# A nanobody interface with 7,8-dihydroneopterin aldolase

The starting design is a nanobody that lays all three CDRs and part of its framework against a short helix and neighbouring loops of 7,8-dihydroneopterin aldolase from Alteromonadaceae. All structures and changes in binding described here are computed, not measured.

Target sequence: MTSPIAHSDRVLIRNLQLDVLIGVYDFERLAPQRVIFEVDLHTDCRPAGLSDNVVDAVNYAQVTDVITKISVASEYQLLEALAEDVATQVLAQFSTVSCIDITIHKPDIMPNDVKVAIAISRTRAAQY

Starting nanobody: QVQLQESGGGLVQAGGSLRLSCAASAAVSSFFPYGWYRQAPGKERAAAAAASGGGHVYAADSVKGRFTISRDNAKNTVYLQMNSLKPEDTAVYYCAASIDAPGEMKYWGQGTQVTVSS

Modelled complex:
Amino acid sequence: MTSPIAHSDRVLIRNLQLDVLIGVYDFERLAPQRVIFEVDLHTDCRPAGLSDNVVDAVNYAQVTDVITKISVASEYQLLEALAEDVATQVLAQFSTVSCIDITIHKPDIMPNDVKVAIAISRTRAAQY
Amino acid sequence: QVQLQESGGGLVQAGGSLRLSCAASAAVSSFFPYGWYRQAPGKERAAAAAASGGGHVYAADSVKGRFTISRDNAKNTVYLQMNSLKPEDTAVYYCAASIDAPGEMKYWGQGTQVTVSS
């Protein structure tokens, strides 16, 4: 029996700004609004660190492209639904990512510099 | 309970301008969106221009660049500046605000007629 290794290695995507059709009001369908993604891709960075070979690393440019394509094509009402779709697809497409943490900010919606965001964490479903 | 009352509608020649006002009977929270909807003859009411509490503006393609939405919180009043008016802008214009329900414009004015003659 092996204990699960608690790891903190992550590949980080910060300040990914996208224009997205999102929101529950009918007028929000009239124009995209800016959202900001912050994403943590949980992965073991030691293979890439030992090999110095890019094939052993999570390709964060490809992850960023996947997030962008999903988001720009989407018309969800809720940030939670967008985040769930992104989490599902990133975990499906990047097998070395064991967990994804996603924060999505709506920076332009509230007055007085009030910040609103949602944050989710999704772990790859284990095969036992 | 908040009451909304529009004013400033009327008859105008094509190419002209009008400014609609919407006075609220009580302070409306700045955290909720507000907007102007219109209903043309034979059509369903639709958003013309709206703004989030933070001021992000939404406008129908048919009015972009011609209509400007604004708010004066000290006066509990929202405005719609309508420039370069066209006959297809003829409609009843309604002020609406979302005060306590997400996704729903809960409070509506009674409407003001705008008629644009060719």

Numbering runs sequentially along each chain. On the helix, target Phe27 is surrounded by binder Pro33, Ala47, Ala50, Tyr58 and Met105, while target Asp26 hydrogen-bonds to framework Tyr37. Nearby, target Tyr25 and Gln33 form hydrogen bonds with binder Ser98 and Tyr58, respectively. The target loop from Ile109 to Pro111 meets binder Phe31, Ser52 and Gly54. Each trial is compared with the working design, the best sequence up to that point.

## The target's Ile109 loop and its surroundings

Trial 1, p.Gly54Arg + p.Glu104Ser, replaces a CDR2 glycine that shares a backbone hydrogen bond with target Ile109 and a CDR3 glutamate that grazes target Tyr25. The pair is predicted to be deleterious. The variant cannot be placed reliably on the target, and neither edit can be blamed individually.

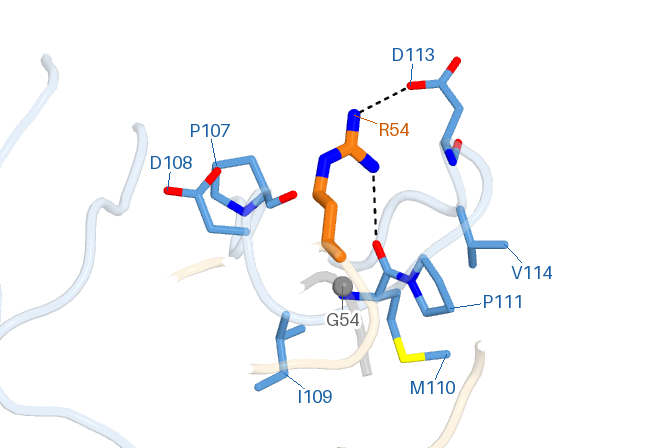
The p.Gly54Arg site near target Asp108 to Pro111, with the old side chain in gray, the new one in orange and target residues in blue. These views use one predicted model apiece and draw its polar contacts as dashes; the description keeps to bonds found in a majority of the models.

In trial 2, p.Ser30Glu lengthens a CDR1 residue that just reaches target Pro111. This edit is predicted to be neutral and is not retained. The glutamate rests against Pro111 and hydrogen-bonds to target Asn112, but such a bond may only repay the cost of displacing water.

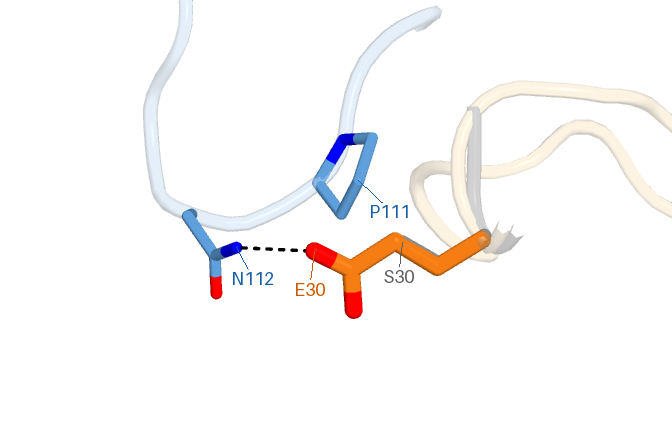
The p.Ser30Glu site beside target Pro111 and Asn112.

Trial 3 introduces p.Ser52Tyr + p.His56Tyr in CDR2, where the original residues contact target Ile109 and Gln33, respectively. The combination is predicted to be strongly deleterious. No dependable binding arrangement emerges; crowding by either new ring is plausible but unproven.

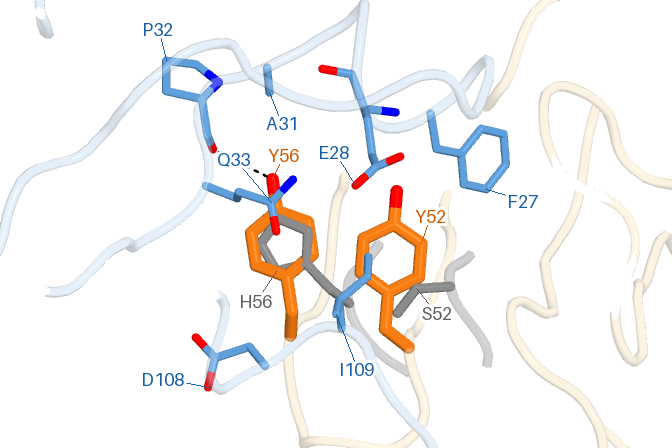
The p.Ser52Tyr + p.His56Tyr sites with target Phe27, Gln33 and Ile109.

## CDR2 between the helix and the loop

Binder Tyr58 lies across target Phe27, Glu28 and Leu30 and hydrogen-bonds to target Gln33. Its replacement in trial 4, p.Tyr58Asn, is predicted to be strongly deleterious. The resulting complex is uncertain, but a short polar amide probably cannot cover the helix as a ring does.

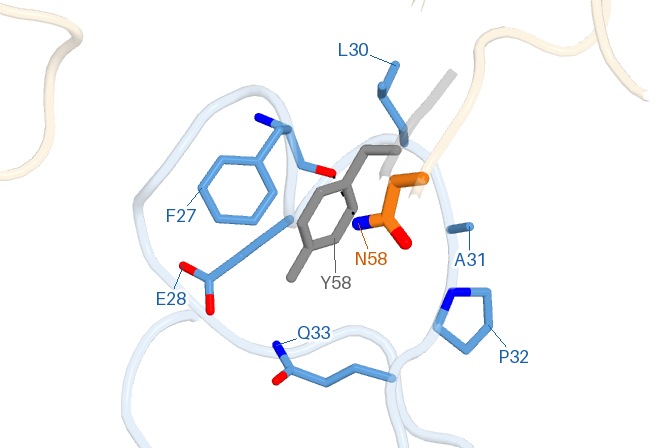
The p.Tyr58Asn site with target Phe27, Glu28, Leu30 and Gln33.

Trial 5 applies p.Gly54Tyr to the glycine bonded to the backbone of target Ile109. A strongly deleterious effect is predicted, with no trustworthy placement of the nanobody. Glycine allows close approach and unusual backbone angles, either of which this contact may require.

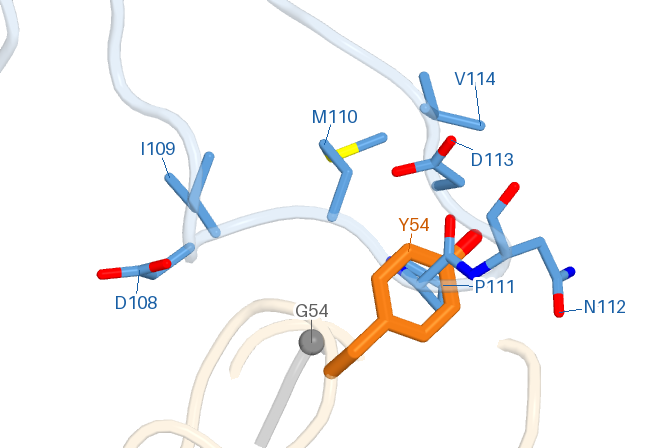
The p.Gly54Tyr variant laid onto the earlier design's pose, near target Asp108 to Val114.

In trial 6, p.Ala50Ser adds a hydroxyl to a small CDR2 side chain touching target Phe27. The edit is predicted to be strongly deleterious. Although the new geometry is unresolved, a likely cost is burying a polar group against the ring without a hydrogen-bond partner.

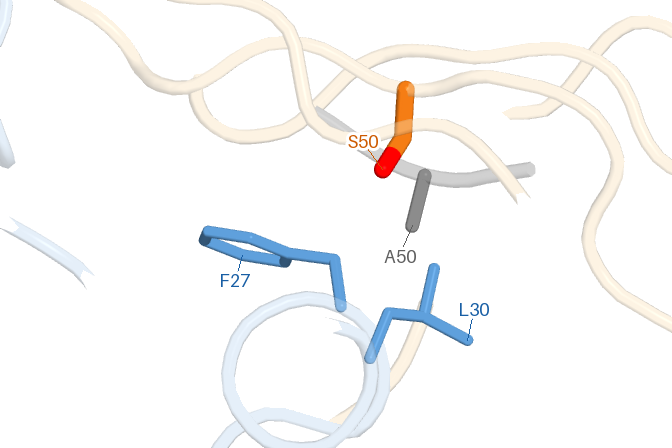
The p.Ala50Ser site beside target Phe27 and Leu30.

## The surface around target Tyr25 and Ile109

Trial 7, p.Phe31Val + p.Pro33Met, alters CDR1, where the phenylalanine meets target Met110 and Pro111 and the proline meets target Tyr25 and Phe27. Together the edits are predicted to be deleterious. Without a reliable structure, lost aromatic contact cannot be distinguished from crowding by methionine.

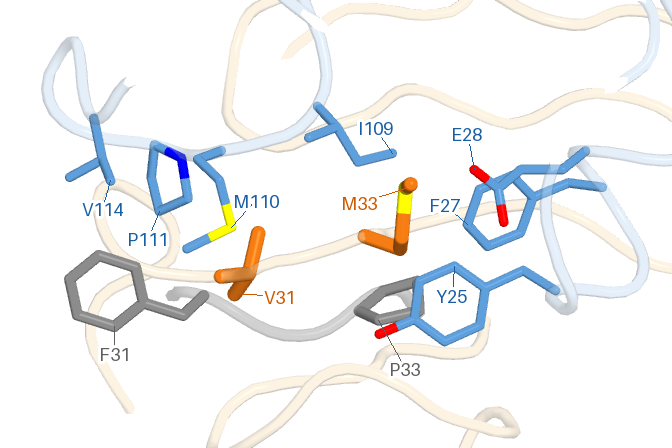
The p.Phe31Val + p.Pro33Met sites with target Tyr25, Phe27, Met110 and Pro111.

Gly53 in CDR2 only brushes target Ile109 and Pro111. Trial 8 makes p.Gly53Trp, which is predicted to be deleterious. The binding mode becomes uncertain, perhaps because the loop has no room for an indole or needs glycine's flexibility.

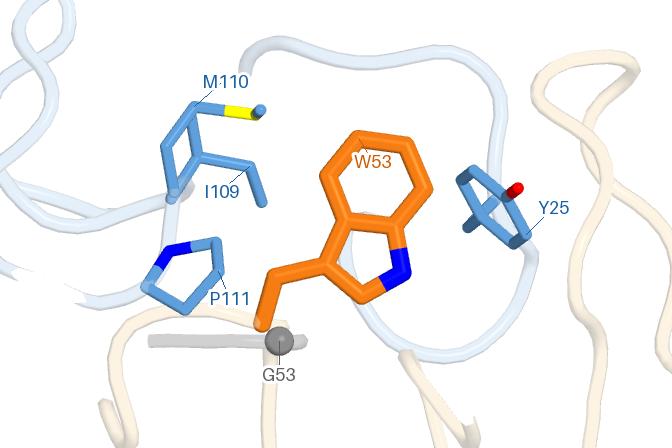
The p.Gly53Trp site near target Tyr25 and Ile109 to Pro111.

Trial 9, p.Ser52Met, changes the serine resting against target Ile109. The prediction is neutral, so serine stays. Methionine keeps that contact and also reaches target Tyr25, Phe27 and Glu28, but immobilising a flexible chain may offset the added burial.

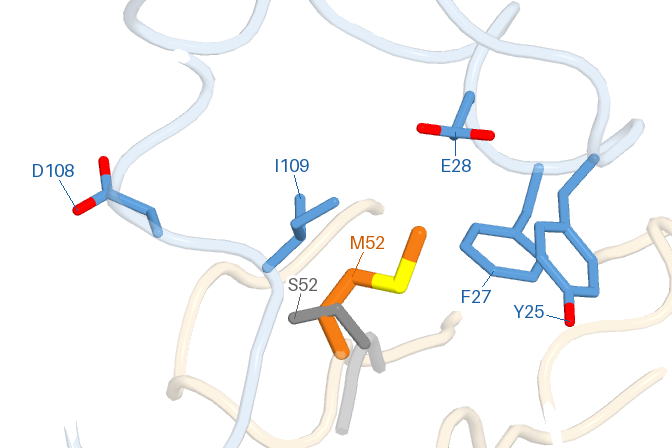
The p.Ser52Met site among target Tyr25, Phe27, Glu28 and Ile109.

In trial 10, p.Ser52Thr adds a methyl group to the same neighbour of target Ile109. It too is predicted to be neutral and is set aside. Threonine preserves the contact and hydrogen-bonds to the backbone of target Asp108, suggesting a position with some latitude.

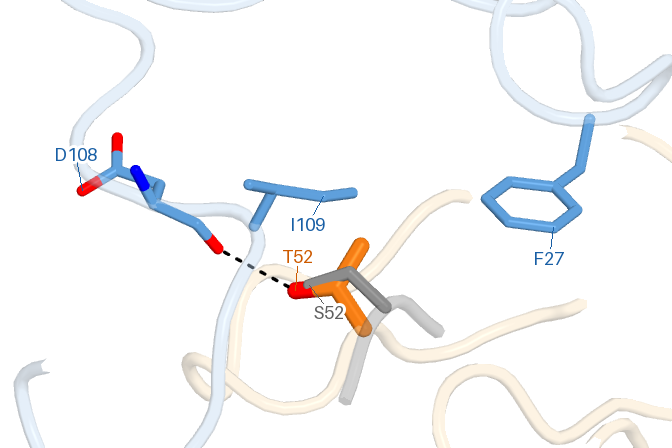
The p.Ser52Thr site with target Phe27, Asp108 and Ile109.

## CDR2 and the periphery of target Tyr25

Trial 11, p.Tyr58Asn + p.Glu104Asp, replaces the ring spanning the target helix and Gln33 and shortens the glutamate near target Tyr25. The result is predicted to be strongly deleterious, and no credible complex is obtained. Given trial 4, the asparagine alone could account for this.

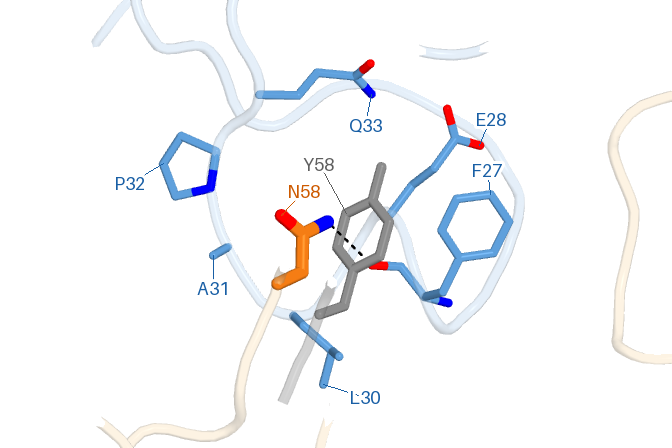
The p.Tyr58Asn site facing target Phe27, Glu28 and Leu30 to Gln33.

Trial 12 combines p.Phe32Leu + p.Gly54Tyr, affecting a marginal CDR1 contact with target Tyr25 and the backbone bond to target Ile109. This pair is predicted to be strongly deleterious. Its placement is unreliable, as with p.Gly54Tyr alone, so little can be inferred about the leucine.

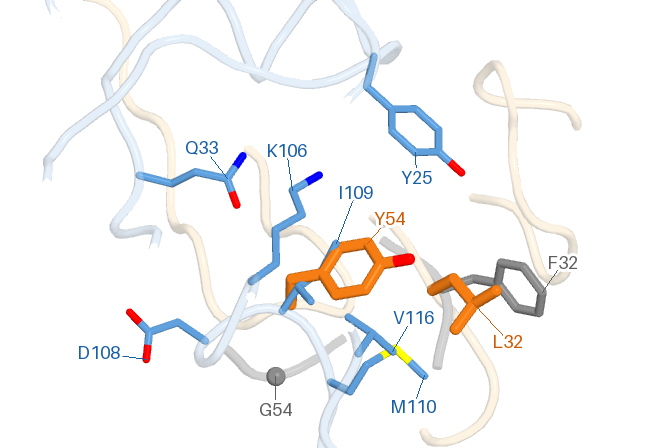
The p.Phe32Leu + p.Gly54Tyr variant laid onto the earlier design's pose, with target Tyr25, Asp108, Ile109 and Met110.

In trial 13, p.Ser52Ala + p.Glu104Tyr removes the hydroxyl beside target Ile109 and puts a ring where glutamate skims target Tyr25. A deleterious effect is predicted. Both positions keep similar contacts, while binder Tyr58 loses touch with target Leu30. A small shift of the nanobody may be responsible, though it cannot be assigned to either edit.

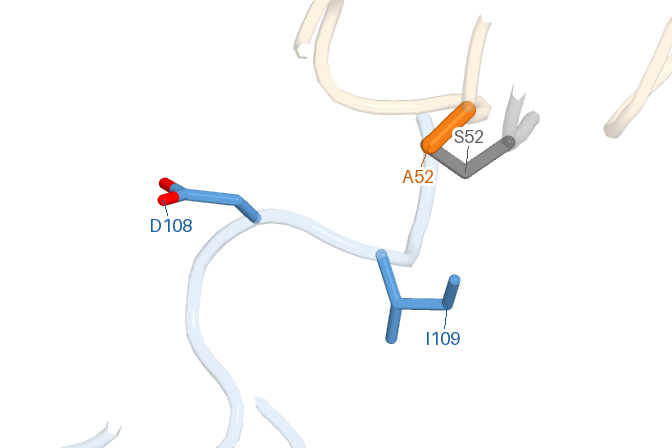
The p.Ser52Ala site beside target Asp108 and Ile109.

## The helix face and its flanks

Trial 14, p.Pro33Gly, removes the CDR1 ring lying against target Tyr25 and Phe27. The edit is predicted to be beneficial and enters the working design. Glycine makes only faint contact with either residue, and framework Ala47 loses its contact with Phe27, so local packing does not explain the gain. A freer backbone may let CDR1 settle differently: binder Phe32 now lies against target Met110 and Pro111.

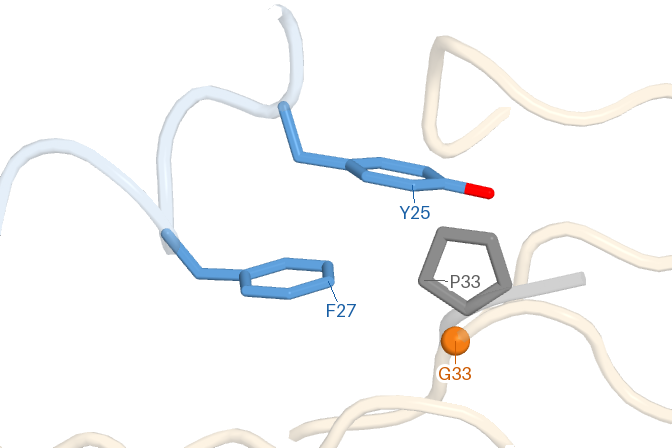
The p.Pro33Gly site with target Tyr25 and Phe27.

On this background, trial 15 makes p.Tyr58Arg at the residue contacting target Phe27, Glu28, Leu30 and Gln33. The substitution is predicted to be strongly deleterious and leaves the complex poorly defined. Despite the nearby glutamate, a flexible cation seems ill suited to this partly hydrophobic patch.

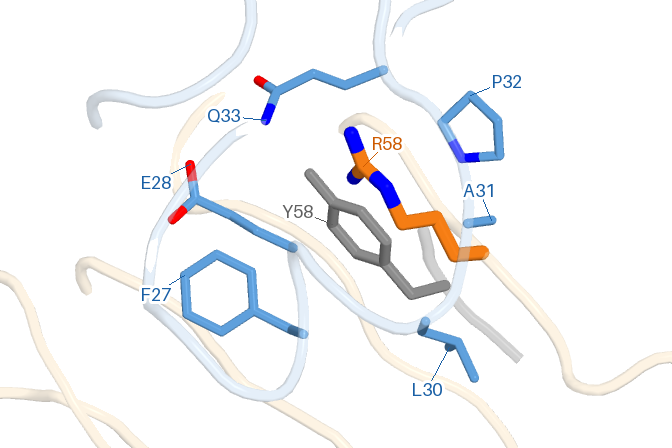
The p.Tyr58Arg site near target Phe27, Glu28, Leu30 and Gln33.

Trial 16, p.Phe32Tyr + p.Tyr58Met, edits the ring against target Met110 and Pro111 and the ring spanning the helix and target Gln33. The pair is predicted to be deleterious. Binder Tyr32 retains its partners, while Met58 covers the helix and reaches target Ala31 but lacks the Gln33 bond. Elsewhere, binder Ala47 gains target Leu30 and binder Met105 loses target Tyr25. Losing the flat ring at position 58 may matter, although the edits are not separated.

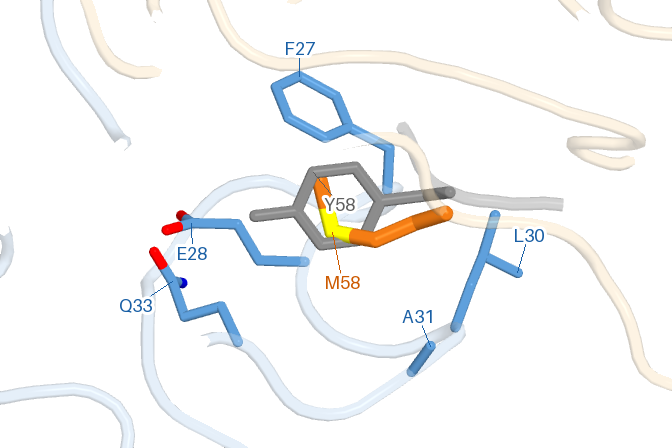
The p.Tyr58Met site with target Phe27, Glu28, Leu30, Ala31 and Gln33.

Trial 17 makes p.His56Lys + p.Tyr58Phe. In the working design, the histidine touches target Gln33 and hydrogen-bonds to the backbone of target Pro32, while the tyrosine covers the helix and bonds to Gln33. The combination is predicted to be beneficial, and both edits are carried forward. Both hydrogen bonds disappear, yet lysine stays against Gln33 and phenylalanine contacts target Phe27, Glu28, Leu30, Ala31 and Gln33. Aromatic packing thus appears more important than the hydroxyl, although the lysine may contribute to the gain.

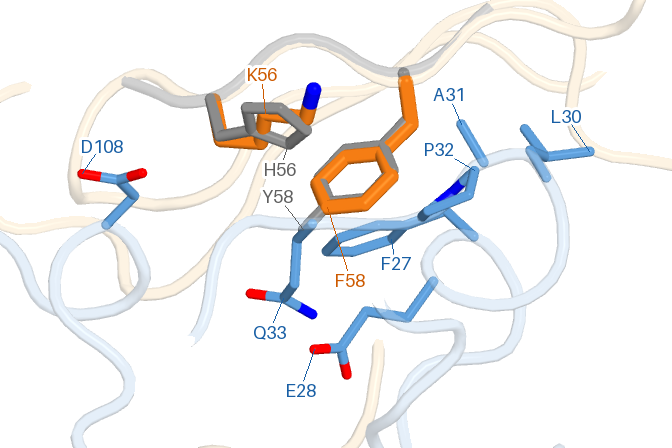
The p.His56Lys + p.Tyr58Phe sites with target Phe27, Glu28 and Leu30 to Gln33.

In trial 18, p.Ser30Gly + p.Ser98Asp changes a CDR1 serine at the fringe of target Pro111 and Asn112 and a CDR3 serine that touches and hydrogen-bonds to target Tyr25. The outcome is predicted to be neutral, and neither edit is kept. Glycine still grazes Pro111 and aspartate preserves both interactions with Tyr25, which probably explains the lack of change.

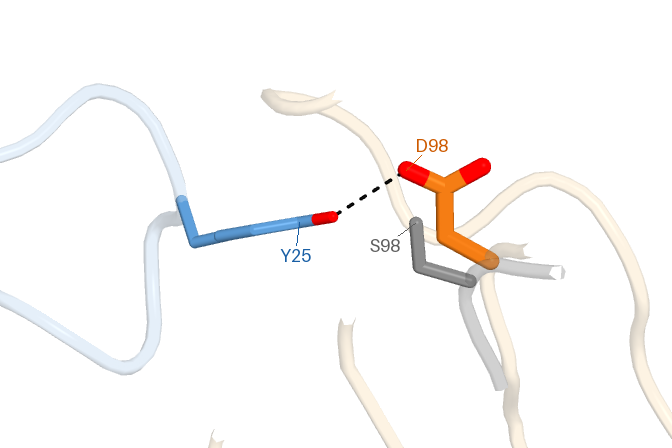
The p.Ser98Asp site beside target Tyr25.

## The interface as a whole

The best design overall carries p.Pro33Gly + p.His56Lys + p.Tyr58Phe. Its interface is modelled with confidence, and the edits together are predicted to be strongly beneficial relative to the start.

Final nanobody: QVQLQESGGGLVQAGGSLRLSCAASAAVSSFFGYGWYRQAPGKERAAAAAASGGGKVFAADSVKGRFTISRDNAKNTVYLQMNSLKPEDTAVYYCAASIDAPGEMKYWGQGTQVTVSS

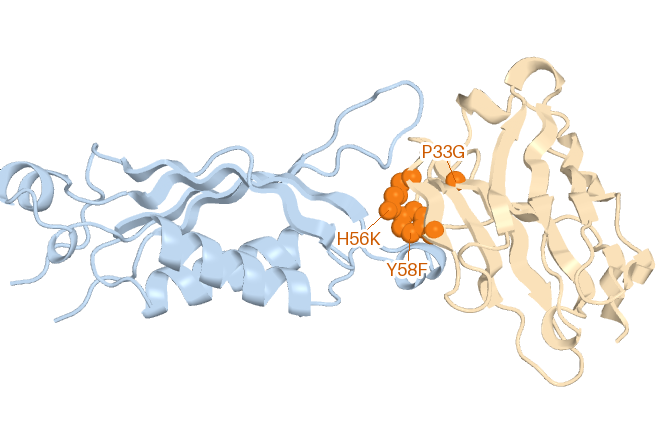
The final complex, with the target in pale blue, the binder in pale orange and side chains differing from the start as orange spheres.

The predictions favor a binder that meets target Phe27 with nonpolar side chains: an aromatic ring at position 58, a small Ala50, and Met105. Around this core, binder Tyr37 hydrogen-bonds to target Asp26, while the backbone of binder Gly103 and a short polar residue at position 98 engage target Tyr25. Glycine is preferred to proline at binder position 33, and Lys56 is favored in combination with Phe58.

At the target's Ile109 loop, the predictions favor close backbone contact. Binder Gly53 and Gly54 both bond to the backbone of Ile109, and Gly54 also to that of target Met110. Binder Ser52 bonds to the backbone of target Asp108, and binder Phe32 covers target Met110 and Pro111. Extra contacts from binder positions 30 and 52 bring no predicted gain. The changes to avoid, on these predictions, are bulky residues at binder positions 53 and 54, a hydroxyl at 50, and a short polar or charged replacement for the ring at 58.